# Side-chain swaps in a nanobody designed against CbiX

The starting design was a 125-residue nanobody modelled on a largely helical surface of CbiX, a cobalamin biosynthesis protein from Betaproteobacteria.

Target sequence: MKTALILFAHGARDPEWANPMRRVQAVVRQRVTDVPVELAFLEFMTPALPECAAQLVGAGAKKVVILPMFIARGGHLKNEAPEILATLRSTYPDVEFSMSGPIGENELVIQAMATAGLELAGL

Starting nanobody: EVQLLESGGGLVQPGGSLRLSCAASGRTSSIKVMGWFRQAPGKGREFVATIVRSDGTAYYGDSVKGRFTISRDNSKNTAYLQMNSLRAEDTAVYYCAALALYRGDGGYFPLTAYWGQGTQVTVSS

Predicted complex (target, then binder):
């Protein structure tokens, strides 16, 4: 079963906005074998999420995991995530799509942010 | 709201060719991907081909690579599927699809799939 990962972010008009997420993408790619890891955006930047899904399905992905690159579960994840999943699943019925909770709710990320925040504040 | 109008289906001999067209109307600026899917009797819907509207990048299912070509004409909001070297197993109802991502008032961004009515392609000697 070929699995792919989408790092899903909001996007911004500033092209440098995504640089931290591109760095995460690079690190993930170094740590996995034969797993495509792509960055996709809701707005302002390419590829948009449906463009990214088309690419991965076209490359033979049978399982696509979407990881929202958000600190918290805001309106986009509460209101839009179920519709996004339903649409992708109905469009590509032979592909298993899933979406995790936002990465900021992950305990490892919470601990890292706390540690980094204390260091930046000189505490 | 997007509406899709398909054309070009029909009966063809093995080894023959057909060209399908899908014209989009309505709020077409929201469309990010257009594509073709097919459903043969007794089978689930199968991905055939997609094209990214902005740059024309095309993707194909394994069963059609090298035989089918998807293209688009953005001035007509139309996607085309050129089907060559047709085989009996290509017999199916072919559906055009458009995946649209709206920017609504208030920041709501639904991803919506729009589907055509389907056009029958029959490959038979």
């Amino acid at each position: 079963m070929k699995t792919a990962l989408i790092l899903f972010a909001h996007g911004a008009r500033d092209p440098e906005w995504a640089n931290p997420m591109r760095r995460v993408q690079a690190v993930v790619r170094q740590r996995v074998t034969d797993v495509p890891v792509e960055l996709a955006f809701l707005e302002f930047m390419t590829p948009a999420l449906p463009e990214c899904a088309a690419q991965l399905v076209g490359a033979g992905a049978k399982k696509v995991v979407i990881l929202p690159m958000f600190i918290a579960r805001g309106g986009h994840l509460k209101n839009e995530a179920p519709e996004i999943l339903a649409t992708l699943r109905s469009t590509y019925p032979d592909v298993e799509f899933s979406m995790s909770g936002p990465i900021g709710e992950n305990e490892l990320v919470i601990q890292a942010m706390a540690t980094a925040g204390l260091e930046l504040a000189g505490l | 709201e997007v509406q899709l109008l398909e054309s070009g289906g029909g009966l063809v001999q093995p080894g023959g060719s057909l060209r399908l067209s899908c014209a989009a109307s309505g709020r077409t600026s929201s469309i990010k991907v257009m594509g073709w899917f097919r459903q043969a009797p007794g089978k689930g819907r199968e991905f055939v081909a997609t094209i990214v509207r902005s740059d024309g990048t095309a993707y194909y299912g394994d069963s059609v690579k090298g035989r089918f070509t998807i293209s688009r004409d953005n001035s007509k909001n139309t996607a085309y599927l050129q089907m060559n070297s047709l085989r009996a197993e290509d017999t199916a109802v072919y559906y055009c699809a458009a995946l649209a991502l709206y920017r609504g008032d208030g920041g709501y961004f639904p991803l919506t799939a729009y589907w055509g009515q389907g056009t029958q392609v029959t490959v038979s000697s």

Numbering is sequential along each chain, not by antibody convention. In the binder's CDR3 loop, Leu111 lay against target Pro50, Ile84, Thr87 and Leu88, while Phe109 met target Leu42, Glu43 and His76. CDR1 and CDR2 covered the helix bearing target Pro50 and Glu51, and framework residues reached target Ser90, Thr91 and Tyr92.

All structures and binding effects were computed, not measured, and may be mistaken. Each mutant was made from, and compared with, the best design so far, called the reference.

## Gly107 to Pro, Pro110 to Met and Thr112 to Asn

Swapping binder Gly107 to Pro, Pro110 to Met and Thr112 to Asn gave a large predicted loss. The original CDR3 residues only grazed the target, yet the mutant could not be placed reliably. Moving a proline may have reshaped the loop, but no single swap could be blamed, and none was kept.

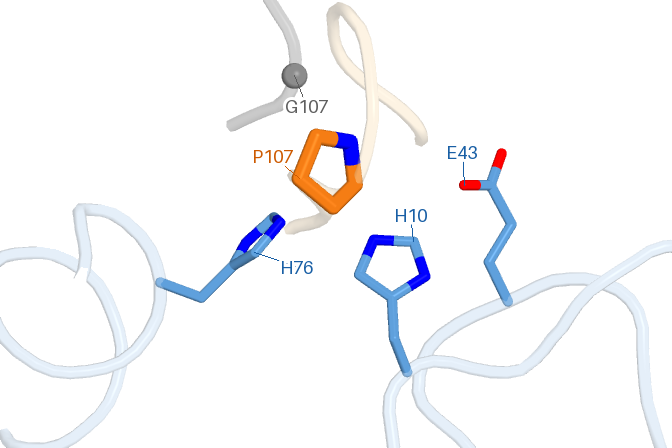
Gly107 to Pro, overlaid on the earlier pose near target His10, Glu43 and His76, with the old residue gray, the new orange and the target blue. The close-ups each come from a single predicted structure, whose polar contacts are dashed; the description keeps to bonds found in a majority of the models.

## Leu99 to Lys

Changing binder Leu99 to Lys was predicted to destabilize the complex severely. This CDR3 leucine had rested on target Pro50 and Thr91, and no dependable pose emerged with lysine. Burying a charge there was probably costly, and leucine stayed.

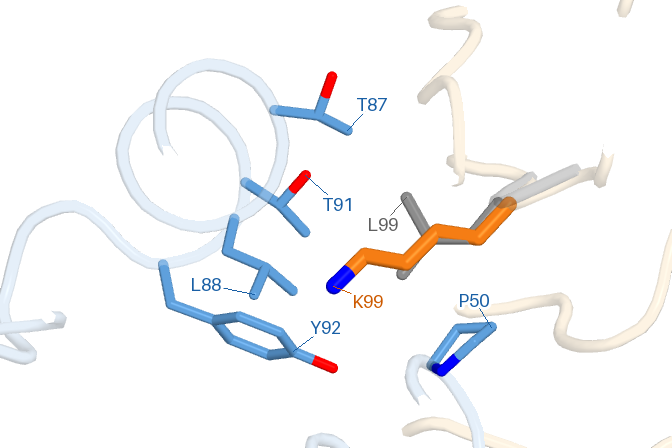
Leu99 to Lys, overlaid on the earlier pose beside target Pro50, Thr91 and Tyr92.

## Pro110 to Lys

Binder Pro110 to Lys brought a predicted gain, and this mutant became the reference. The CDR3 proline had skimmed target Glu80 and Glu83; lysine skimmed only Glu83, which lost its hydrogen bond to binder Tyr108. These contacts did not explain the gain, although a positive charge may have suited the acidic surroundings.

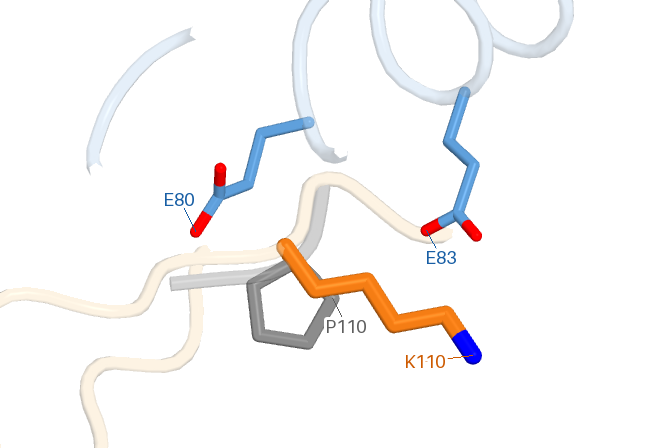
Pro110 to Lys beside target Glu80 and Glu83.

## Leu111 to Phe

The CDR3 swap of Leu111 to Phe was expected to enhance affinity greatly and was carried forward. Phenylalanine retained the contacts with target Pro50, Ile84, Thr87 and Leu88, reached Leu49, and added a backbone hydrogen bond to Glu83. The larger ring probably filled this mostly hydrophobic pocket more completely.

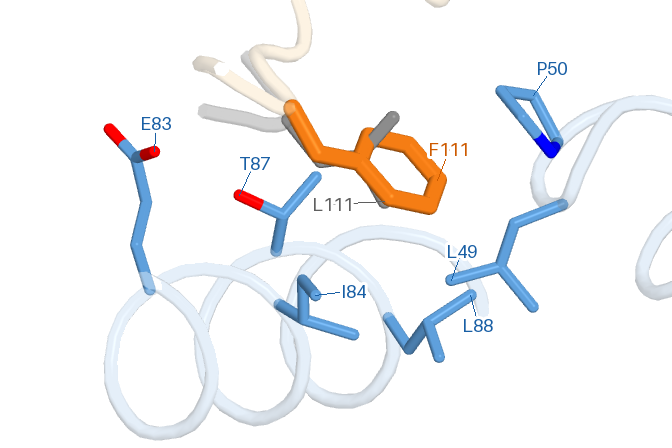
Leu111 to Phe among target Leu49, Pro50, Glu83, Ile84, Thr87 and Leu88.

## Leu101 to Gly

For binder Leu101 to Gly, the predicted effect was strongly negative, so leucine remained. It had covered target Leu42 and Pro50, whereas glycine scarcely reached Pro50. Binder Tyr108 also lost its hold on target Gly75 and Asn79, suggesting that leucine both buried nonpolar surface and braced CDR3.

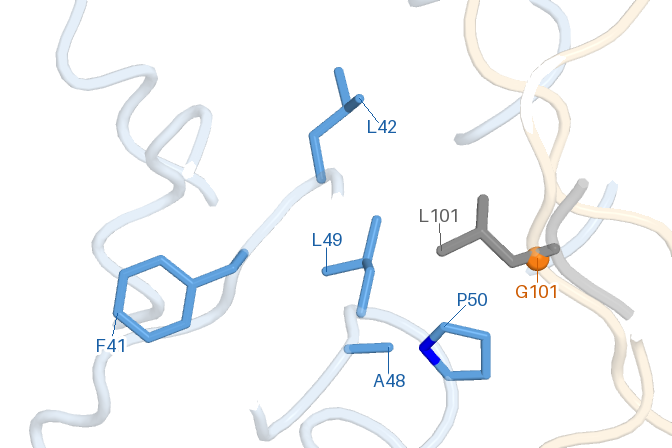
Leu101 to Gly near target Leu42, Ala48 and Pro50.

## Ala113 to His

Swapping CDR3 Ala113 to His was expected to reduce affinity, and the reference stood. Histidine pressed against target Thr87 and hydrogen-bonded to Thr91, which alanine had only brushed. Other contacts formed too, but binder Val33 parted from target Pro50 and Glu51, and binder Phe37 from target Tyr92. The added bulk may have disturbed how the nanobody sat.

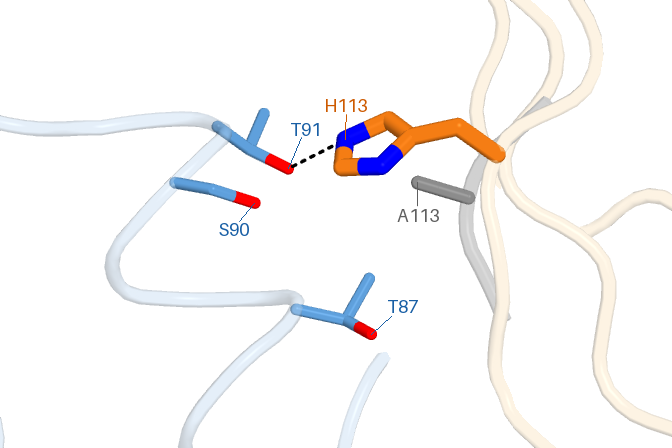
Ala113 to His beside target Thr87, Ser90 and Thr91.

## Val52 to Leu, Tyr108 to Arg and Phe109 to Tyr

Together, binder Val52 to Leu, Tyr108 to Arg and Phe109 to Tyr were predicted to stabilize the complex, and all entered the reference. In CDR2, Leu52 still lay against target Glu51, which gained backbone hydrogen bonds with binder Arg53 and Ser54. In CDR3, Arg108 stayed against target Asn79 and Glu80 but lacked tyrosine's hydrogen bond to Asn79. Binder Tyr109 added hydrogen bonds to target His10 and Glu43, while binder Arg103 lost its salt bridge to Glu43. This mutant alone could not show which swap mattered.

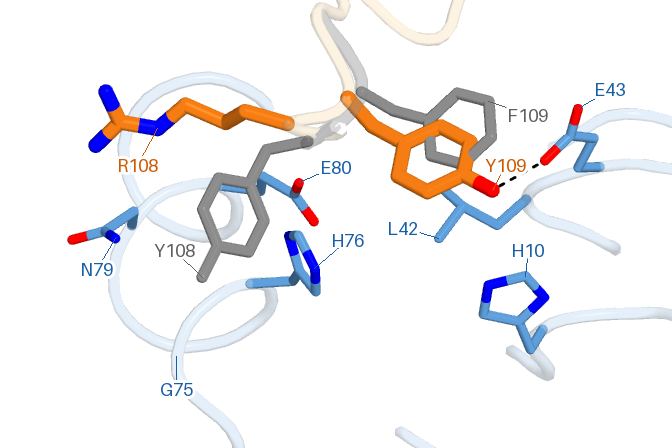
Phe109 to Tyr and Tyr108 to Arg near target His10, Glu43, Asn79 and Glu80.

## Arg103 to Lys

Binder Arg103 to Lys left predicted affinity essentially unchanged and was not adopted. Both side chains made only marginal contact with target Glu43, so exchanging one positive residue for another at this edge of CDR3 probably altered little.

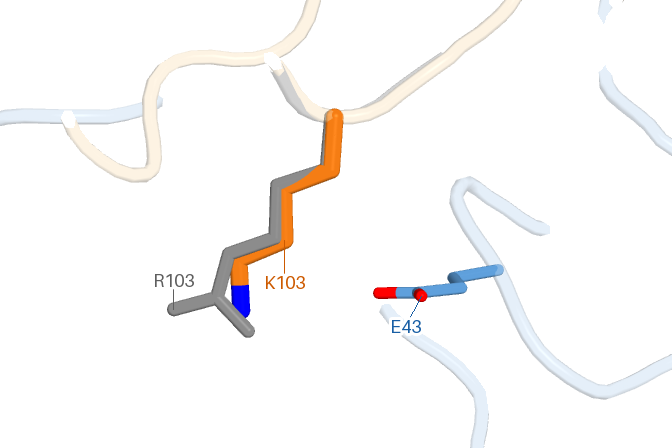
Arg103 to Lys beside target Glu43.

## Tyr109 to Phe

The predicted effect of returning binder Tyr109 to Phe was neutral, and tyrosine was retained. Removing the hydroxyl cost the hydrogen bonds to target His10 and Glu43, but the ring still met Leu42, Glu43 and Glu80, and binder Arg103 regained its salt bridge. The hydroxyl therefore seemed unnecessary for the earlier combined gain.

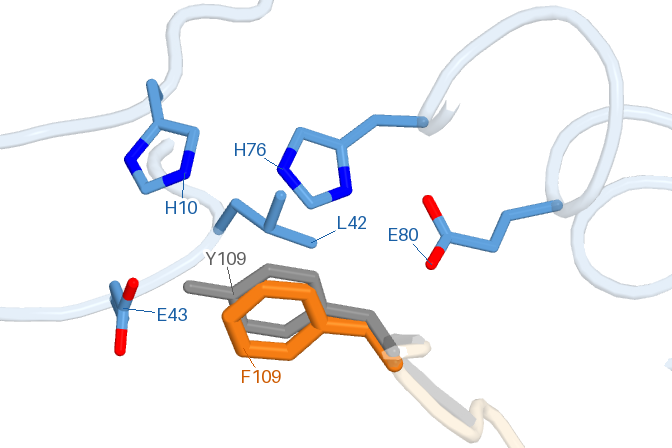
Tyr109 to Phe among target His10, Leu42, Glu43, His76 and Glu80.

## Leu52 to Ala

Trimming binder Leu52 to Ala produced neither a predicted gain nor a loss, leaving the reference in place. Alanine still contacted target Glu51, although binder Tyr109 lost its hydrogen bond to target His10. A large side chain appeared dispensable at this CDR2 position.

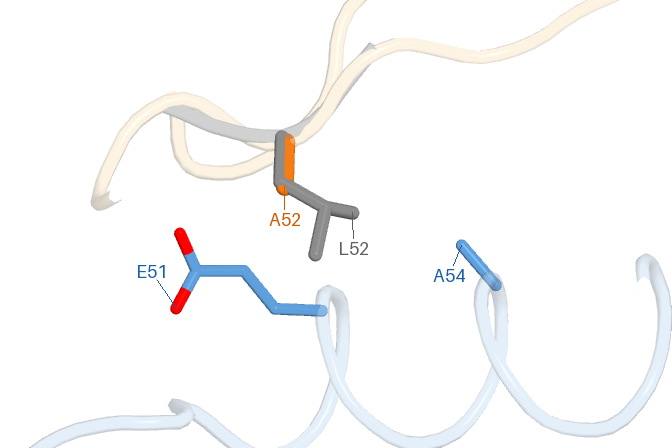
Leu52 to Ala beside target Glu51 and Ala54.

## Ala113 to Lys

With binder Ala113 swapped to Lys, the predicted loss was large, and alanine was kept. Lysine found no lasting partner and the nanobody shifted, breaking hydrogen bonds to target Ser90 and Glu51 and separating binder Leu99 from target Pro50. As with histidine, the position seemed to accommodate a larger residue poorly.

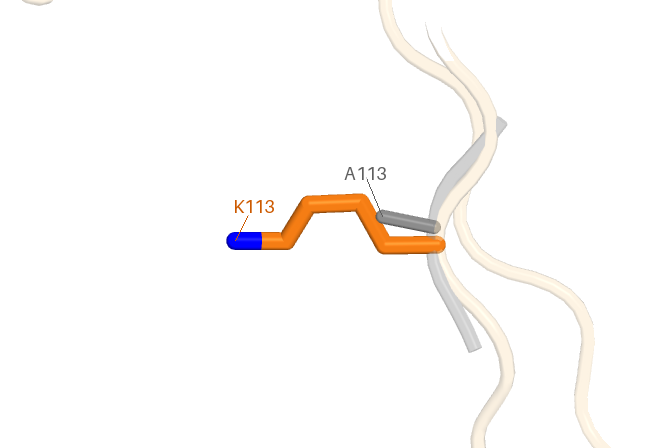
Ala113 to Lys, with the old binder overlaid on the new pose and no target residue near enough to draw.

## Val33 to Ser

The CDR1 swap of Val33 to Ser was expected to reduce affinity sharply and was discarded. Valine had nestled against target Pro50, Glu51 and Ala54, whereas the mutant's placement was uncertain. Smaller, polar serine presumably could not replace that nonpolar packing.

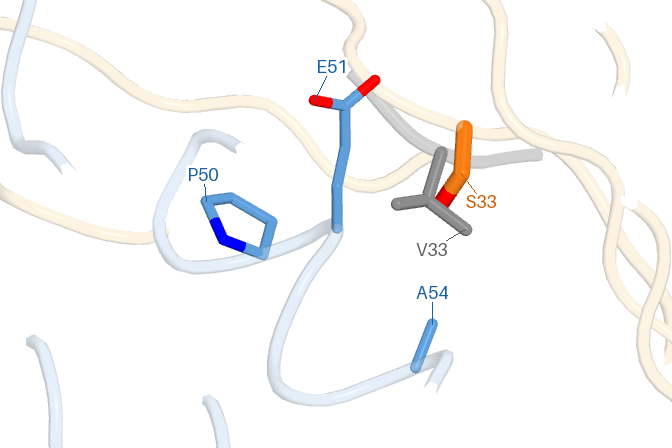
Val33 to Ser, overlaid on the earlier pose beside target Pro50, Glu51 and Ala54.

## Tyr109 to His

Changing binder Tyr109 to His made no clear difference to predicted stability, so tyrosine stayed. Histidine preserved the packing against target Leu42, Glu43 and Glu80 and hydrogen-bonded to both glutamates. Contact with target His10 disappeared, while the salt bridge from binder Arg103 returned. A smaller, polar ring apparently sufficed.

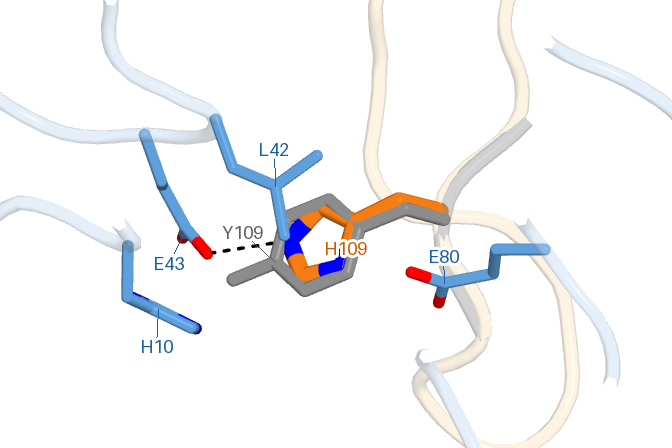
Tyr109 to His among target His10, Leu42, Glu43 and Glu80.

## Leu99 to Ile, Leu101 to Ile and Tyr109 to Phe

Combining binder Leu99 to Ile, Leu101 to Ile and Tyr109 to Phe was predicted to destabilize the complex, and the mutant was set aside. The isoleucines kept the leucines' partners, but binder Arg53, Ser54 and Arg108 lost contacts with target Glu51, Thr46 and Glu80, respectively. Because Phe109 alone had been neutral, suspicion fell on one or both isoleucines, whose branching near the backbone may have strained CDR3.

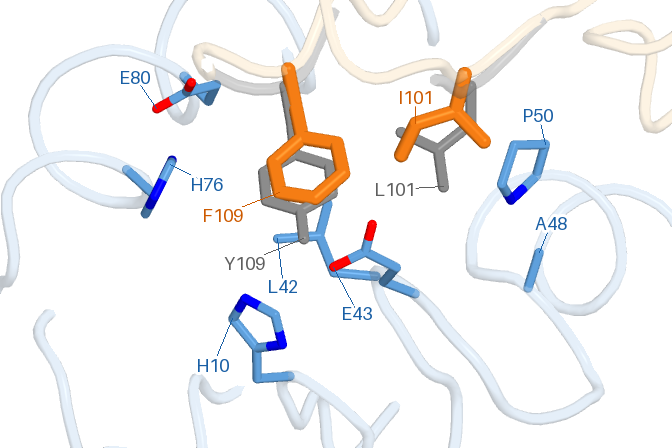
Tyr109 to Phe and Leu101 to Ile near target Leu42, Glu43, Pro50 and Glu80.

## Arg53 to Glu, Ser54 to Val and Tyr109 to Trp

For binder Arg53 to Glu, Ser54 to Val and Tyr109 to Trp, the joint predicted effect was negative, and the reference held. In CDR2, Glu53 lost the backbone hydrogen bond to target Glu51 and brought a like charge nearby, while Val54 could not reproduce serine's side-chain hydrogen bond. Binder Trp109 kept most ring contacts but no longer hydrogen-bonded to target His10 or Glu43. Any of these changes could have contributed.

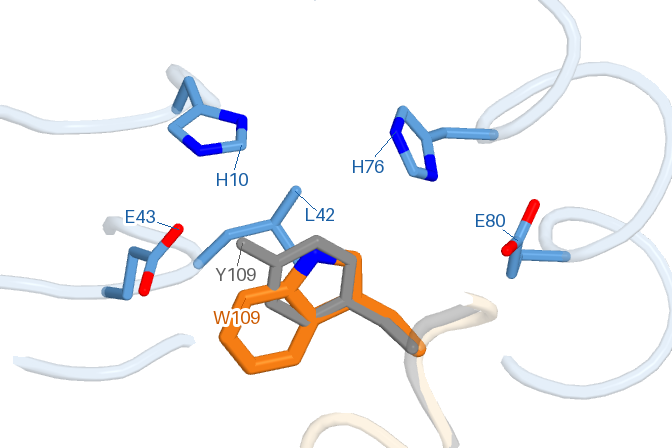
Tyr109 to Trp among target His10, Leu42, Glu43, His76 and Glu80.

## The final design and the target's preferences

The best design carried Val52 to Leu, Tyr108 to Arg, Phe109 to Tyr, Pro110 to Lys and Leu111 to Phe. It showed a large predicted gain over the start and a confidently modelled interface.

Final nanobody: EVQLLESGGGLVQPGGSLRLSCAASGRTSSIKVMGWFRQAPGKGREFVATILRSDGTAYYGDSVKGRFTISRDNSKNTAYLQMNSLRAEDTAVYYCAALALYRGDGGRYKFTAYWGQGTQVTVSS

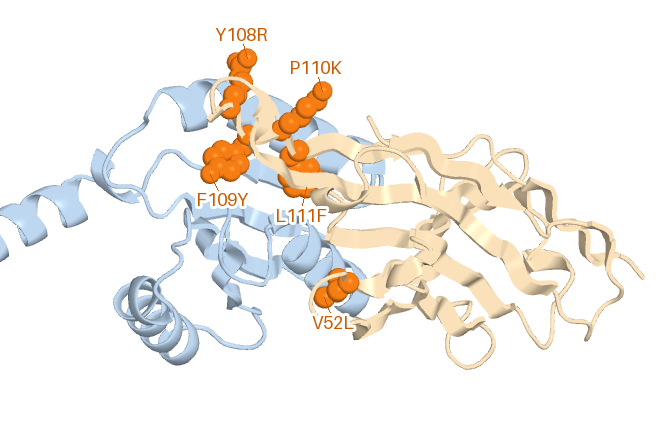
The final complex, with the target pale blue, the binder pale orange and side chains that differ from the start as orange spheres.

The predictions favored hydrophobic packing around target Pro50: phenylalanine at binder position 111, supported by Val33, Leu99 and Leu101. At binder position 109, tyrosine, phenylalanine and histidine served about equally against target Leu42, Glu43 and Glu80. Lysine was preferred to proline at binder position 110, near the target's glutamates, while position 52 tolerated alanine and 103 tolerated lysine. Hydrogen bonds from CDR2 to target Glu51 accompanied the best design, although their contribution was never isolated.

The predictions argued against placing charge at binder position 99, a small polar residue at 33, glycine at 101 or bulky residues at 113, even when a larger side chain made new contacts of its own.